A tryptophan sat just after a pair of isoleucines in the C-terminal loop of the target, a tail fiber assembly protein. A 72-residue helical minibinder lay against this loop, and each round edited the best design so far, called the incumbent. All structures and outcomes were computed, and none was checked by experiment.

Target sequence: MKWNGDMWVDDPDAQRAKLVADATQHKTDLLNLADYKISILQDAVTYNLATDEESSMLESWRKFRVLVNRINENDPQNIIWPESPE

Starting binder: DAFLRRLRKKLKGDVPPNELLQTFLNFLREYFGFSDDQLSIIKRFLRGFAEKHPKEFRKIIRSILEAFLAAQ

Here is the predicted structure of the unmutated complex.
Amino acid sequence: MKWNGDMWVDDPDAQRAKLVADATQHKTDLLNLADYKISILQDAVTYNLATDEESSMLESWRKFRVLVNRINENDPQNIIWPESPE
Amino acid sequence: DAFLRRLRKKLKGDVPPNELLQTFLNFLREYFGFSDDQLSIIKRFLRGFAEKHPKEFRKIIRSILEAFLAAQ
């Protein structure tokens, strides 16, 4: 057992690899979701069909995407995941 | 403000300590401009507090967030 900076663990190298892999997948999933939401909302804005709520949501998803892009998935213990707009 | 609306809704329910911690860290980023490096130091300290004193942690964090919301 080794101390990983937070708790005692049985296999710290395997635990770290899993945390990095999980964080990488989660980041990818969030970026794909954000790209999808932004694409739809941007189309509404582009064609002057957007409601005020849709325009506000577009800004929220764009801010979310910026924050997710900045996540360092190779330092998973220090990640603070931004809250989804939805 | 969408962040504040989501925060109000979340605080109406029973928020688990880990979720409450993440909520507070995102609040600090949003309104006080802390970097993620600064937030990770705060997270490490508060996680220890939340594990040892979960009821006190919840009371203190909720009080801070509710006071901020009332001032808005």

Initially, the binder's first helix met target Glu83 and Pro85. Its second reached target Lys63, Leu67, Ile80 and the backbone of that tryptophan, Trp81, while its third met target Asn78 and Ile79.

## Round 1: Lys43Leu

Binder Lys43, in helix 3, hydrogen-bonded to the backbone of target Ile79. With Lys43Leu, the complex was predicted to form more readily, and the edit was kept.

Leucine rested against target Asn78 and Ile80, probably suiting the nonpolar isoleucine better than lysine had. Binder Phe3 gained contact with target Glu83, and binder Gln22 bonded to the target backbone at Ile79 and Trp81. Binder Arg29 and Ser40 released target Ile80 and Asn78, respectively, so a wider adjustment may have contributed.

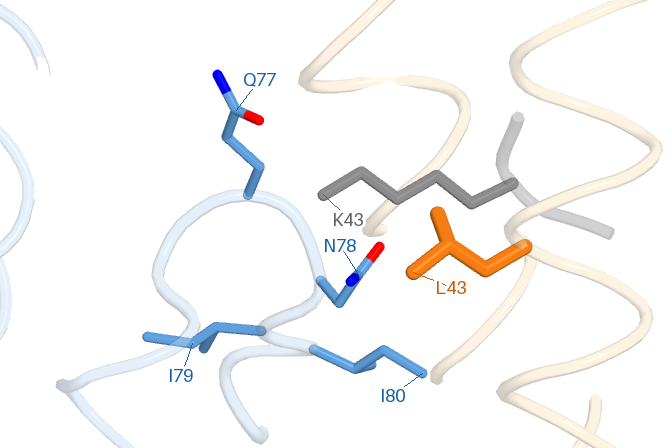
Lys43Leu beside target Gln77, Asn78, Ile79 and Ile80, with the old side chain gray, the new one orange and target residues blue. Each close-up shows one of several predicted models, with close polar atoms joined by dashes; the text goes by what most predictions agree on, which may be fewer bonds.

## Round 2: Leu39Phe

Binder Leu39, in helix 3, only grazed target Ile80. Leu39Phe sharply reduced predicted binding and was discarded. The variant could not be placed reliably on the target, perhaps because the rigid ring needed more room than the site offered.

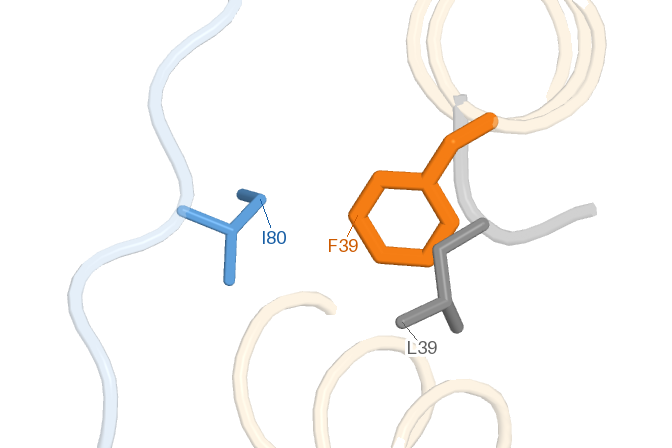
Leu39Phe beside target Ile80.

## Round 3: Ser40Gln

Ser40Gln lengthened a helix 3 side chain that by now had no lasting target contact. The binder's modelled grip tightened, and this variant became the incumbent. Glutamine hydrogen-bonded to the backbone of target Asn78. Its longer reach plausibly explained the gain, which came even though binder Leu43 stopped leaning on target Ile80.

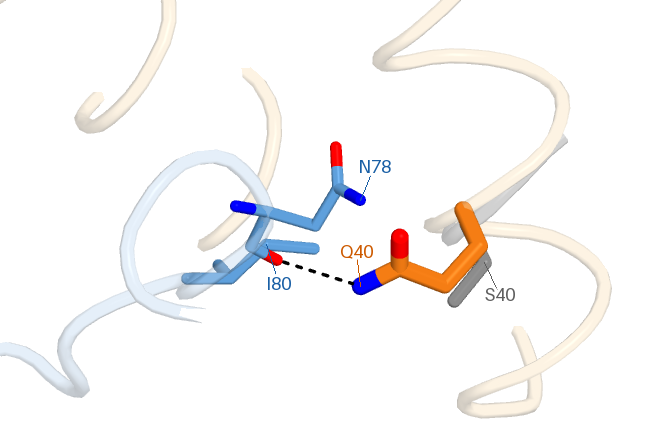
Ser40Gln near target Asn78 and Ile80.

## Round 4: Ala2Phe and Gln22Asn

Binder Ala2, in helix 1, had no regular target partner, while Gln22, in helix 2, bonded to the backbone of target Ile79 and Trp81. With Ala2Phe and Gln22Asn, the binder was predicted to bind more strongly than the incumbent, and both were carried forward.

Phe2 settled against Glu53, Ser56 and Met57 on a target helix. Asn22 gave up the Ile79 bond but kept the Trp81 bond and nestled against that residue. Binder Arg5 gained a salt bridge to target Glu53, and binder Arg6 traded its bond to the target backbone at Pro85 for bonds at Ser84 and Glu86. Burying more surface under the ring may have helped, but the paired edits could not be credited separately.

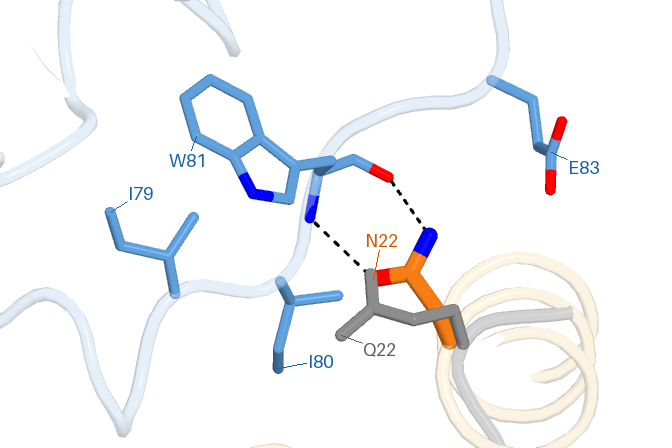
Gln22Asn with target Ile79, Ile80, Trp81 and Glu83.

## Round 5: Ile41Ala

Ile41Ala trimmed a helix 3 residue that did not consistently touch the target. According to the prediction, the binder held the target no better or worse, so the incumbent stayed. Alanine also found no partner, suggesting that the interface did not need bulk here.

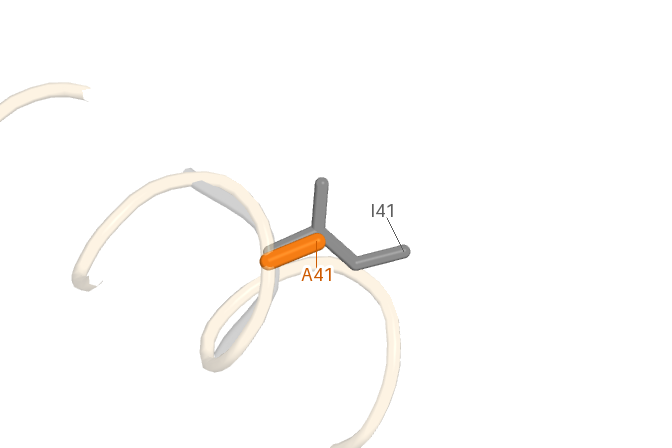
Ile41Ala, with no target residue close enough to draw.

## Round 6: Asn18Arg

Binder Asn18, in helix 2, lacked a stable target contact. After Asn18Arg, the complex was expected to form about as readily, and the edit was dropped. Arginine bonded to the backbone of target Ile79, but binder Arg6 came away from target Pro85, so gain and loss may have cancelled.

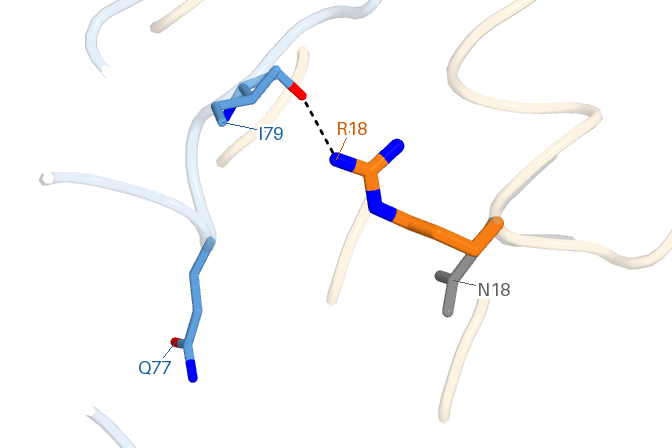
Asn18Arg near target Gln77 and Ile79.

## Round 7: Lys10Tyr and Glu51Tyr

Binder Lys10, in helix 1, formed a salt bridge with target Glu83, whereas Glu51, in helix 3, had no persistent target contact. Together, Lys10Tyr and Glu51Tyr greatly reduced predicted binding, and neither was kept. No dependable bound arrangement emerged. Losing the positive charge beside Glu83 was a likely cause, although Glu51Tyr could have contributed.

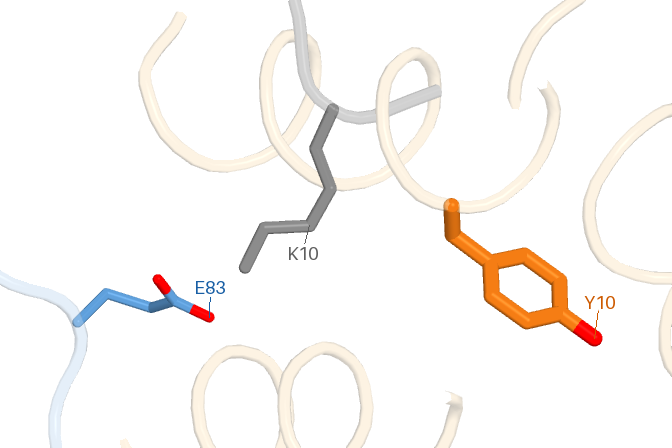
Lys10Tyr beside target Glu83, with the variant laid onto the incumbent's pose.

## Round 8: Arg44Lys and Lys59Arg

Arg44Lys in helix 3 and Lys59Arg in helix 4 replaced residues without firm target contacts. The computed grip stayed much as it was, and the incumbent remained. Lys44 merely brushed target Asn78 and Arg59 engaged nothing on the target, consistent with charge-preserving swaps outside the main interface.

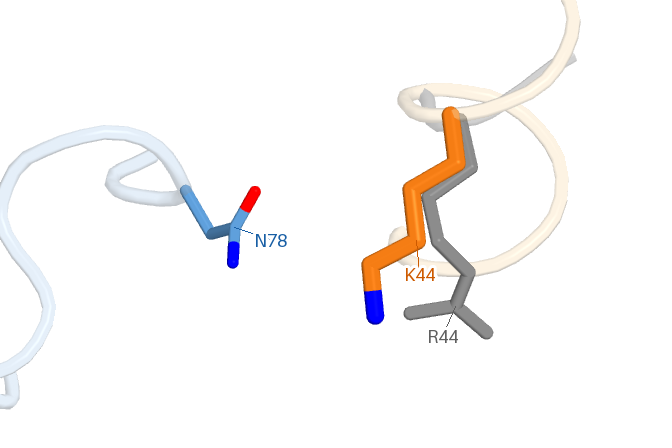
Arg44Lys near target Asn78.

## Round 9: Leu25Arg and Arg29Glu

In binder helix 2, Leu25 lay against target Ile80 and Arg29 against target Leu67. The variant carrying Leu25Arg and Arg29Glu was predicted to bind far more weakly and was rejected. Its position on the target was uncertain. A charge beside Ile80 may have been costly to bury, or the shorter, acidic glutamate may have covered Leu67 poorly; neither edit was tested alone.

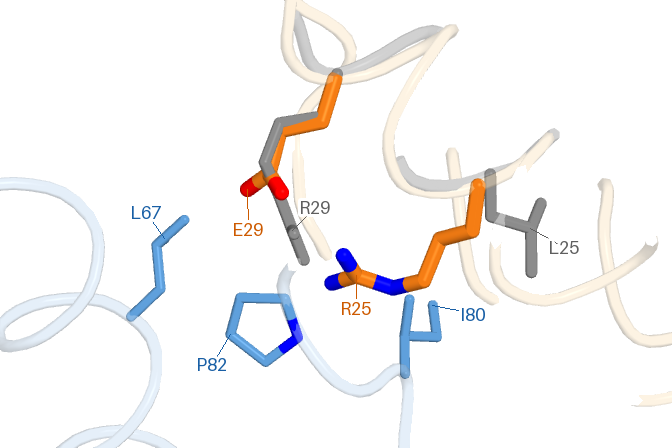
Leu25Arg and Arg29Glu with target Leu67, Ile80 and Pro82, superimposed on the incumbent's pose.

## Round 10: Gln38Glu

Gln38Glu added a negative charge at a helix 3 position with no sustained target contact. The binder's predicted hold was essentially unchanged, and glutamine stayed. Glutamate likewise went unpartnered, probably too far from the target's acidic residues to matter.

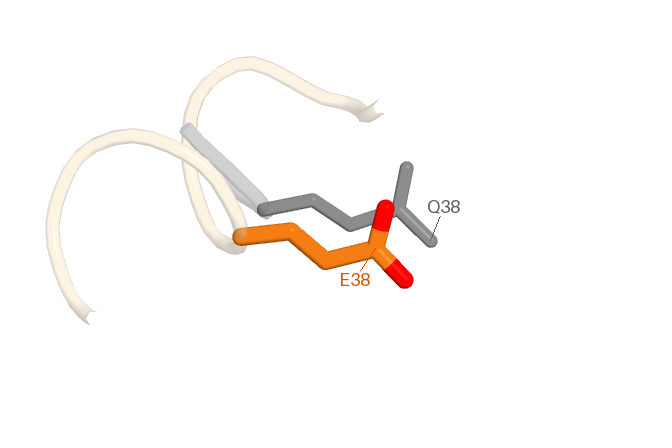
Gln38Glu, with no target residue within drawing range.

## Round 11: Arg47Asn

Binder Arg47, in helix 3, hydrogen-bonded to target Asn78 and the backbone of target Gln77. With Arg47Asn, the complex was predicted to form less readily, so arginine was retained. Asparagine maintained no target contact. Although it could donate hydrogen bonds, it was presumably too short to span the gap.

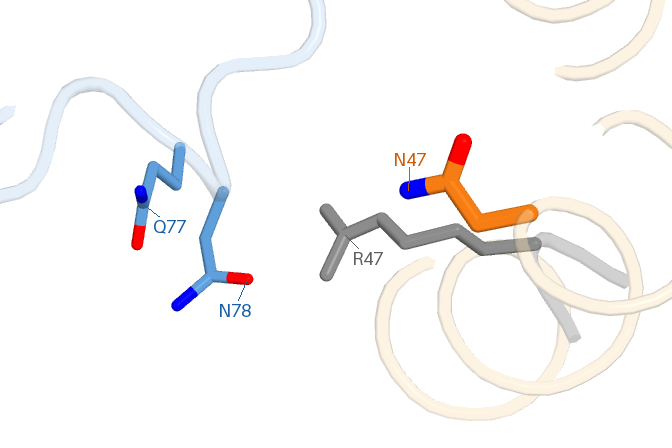
Arg47Asn beside target Gln77 and Asn78.

## Round 12: Asp1Ser

Asp1, in the loop at the binder's N terminus, had no settled target contact. Asp1Ser did not appreciably alter predicted binding and was set aside. Serine was equally unengaged, suggesting that this side chain contributed little.

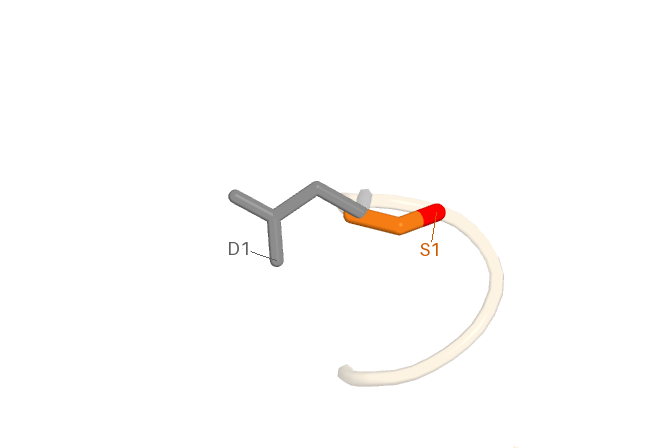
Asp1Ser, with no target residue near enough to show.

## Round 13: Phe2Met

Phe2Met replaced the helix 1 ring that covered target Glu53, Ser56 and Met57. The modelled grip loosened, and phenylalanine stayed. Methionine only skimmed target Met57 and Pro85, while binder Arg5 lost its bridge to Glu53 and binder Arg6 its packing against Pro85. This isolated edit suggested that the broad, rigid ring both covered the patch and steadied neighbouring contacts.

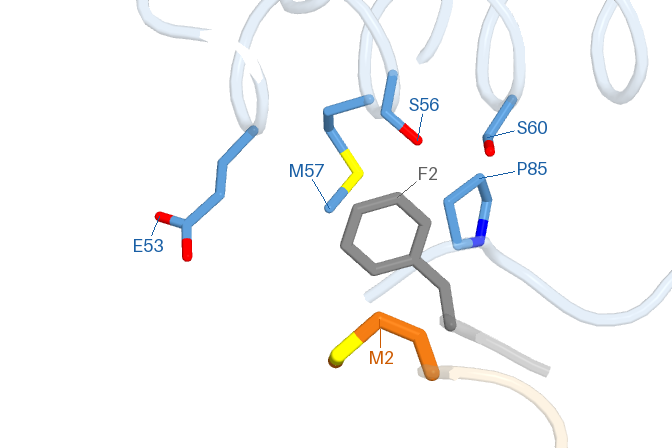
Phe2Met among target Glu53, Ser56, Met57, Ser60 and Pro85.

## Round 14: Arg6Gln and Leu43Phe

Binder Arg6, in helix 1, formed a salt bridge with target Glu83, bonded to the backbone of Ser84 and Glu86, and lay along Pro85 and Glu86. Binder Leu43 touched target Asn78. With Arg6Gln and Leu43Phe, predicted binding was weaker than the incumbent's, and both were discarded.

Gln6 scarcely reached Glu83, while Phe43 contacted target Asn78 and Ile80. Binder Phe2 left its helical patch for target Ser84 and Pro85, and binder Asn26 gained a bond to the Glu83 backbone. Losing arginine's charge and reach seemed the likelier cause, though the edits were not separated.

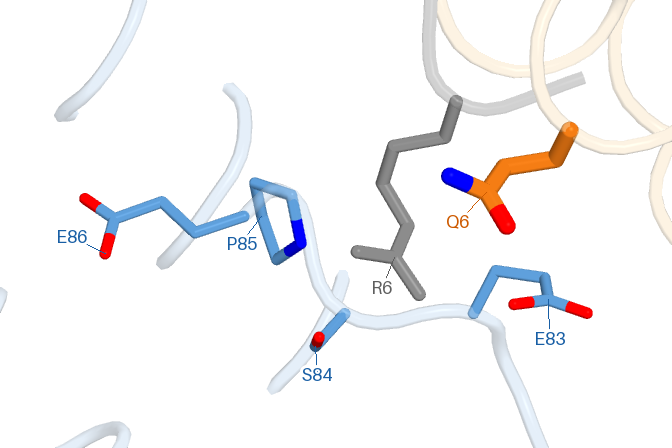
Arg6Gln with target Glu83, Ser84, Pro85 and Glu86.

## Round 15: Lys55Glu

Lys55Glu reversed a charge in helix 4, where lysine had no consistent target partner. The prediction left the binder about as good at holding the target, and the edit was not adopted. Glutamate also stayed out of the interface, which probably explained the tolerance.

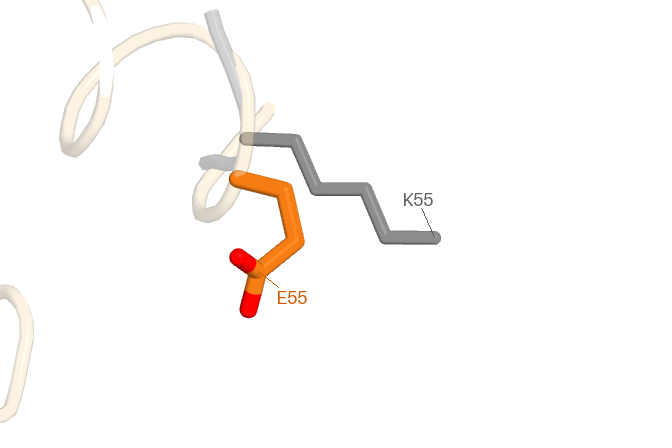
Lys55Glu, with no target residue close enough to appear.

## Round 16: Arg5Lys

Binder Arg5, in helix 1, formed a salt bridge with target Glu53. After Arg5Lys, the complex was expected to form about as readily, and the incumbent stood. Lysine made no lasting target contact, and the bridge from binder Glu30 to target Lys63 also disappeared. These pairings apparently added little, as is common when water competes for charged groups.

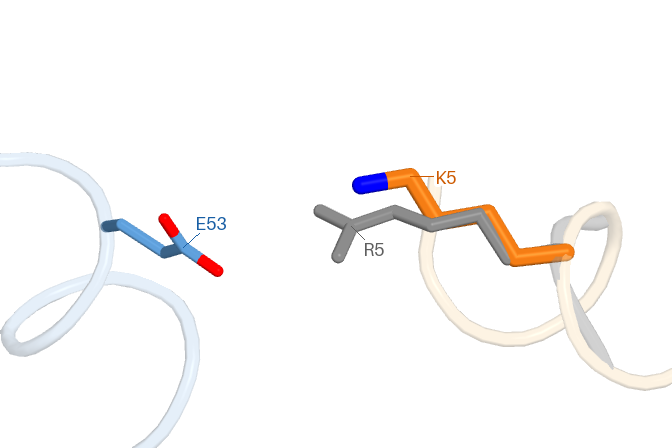
Arg5Lys beside target Glu53.

## The resulting design

The best design came from round 4 and carried Ala2Phe, Gln22Asn, Ser40Gln and Lys43Leu. It was predicted to bind far better than the starting binder, with a confidently modelled interface.

Final binder: DFFLRRLRKKLKGDVPPNELLNTFLNFLREYFGFSDDQLQIILRFLRGFAEKHPKEFRKIIRSILEAFLAAQ

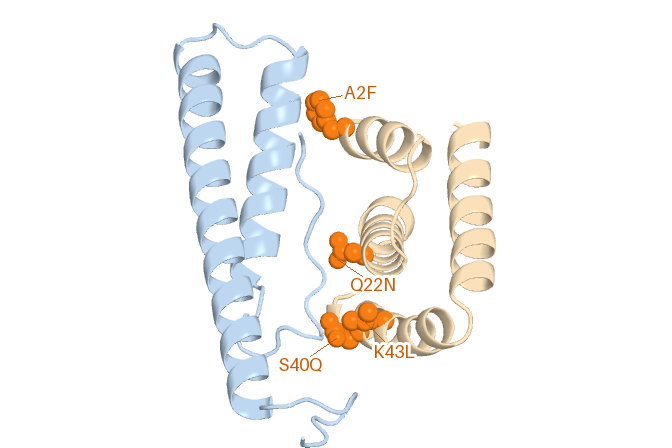
The final complex, with the target pale blue, the binder pale orange and side chains differing from the start as orange spheres.

The predictions favored a binder that followed the target's C-terminal loop and hydrogen-bonded to its backbone. That meant long polar side chains, binder Gln40 and Arg47, near target Gln77 and Asn78, and amides, binder Asn22 and Asn26, at target Trp81. Nonpolar contact came from binder Leu25 and Leu39 at target Ile80, and binder Leu43 at target Asn78. Positive binder Arg6 and Lys10 complemented target Glu83, while aromatic binder Phe2 covered the target helix around Met57.

The predictions disfavored a ring at binder position 39, a short side chain at 47 and methionine at 2. Paired edits also cautioned, less conclusively, against removing the positive charge at 6 or 10, charging 25 or reversing the charge at 29. Edits away from the interface offered no predicted gain.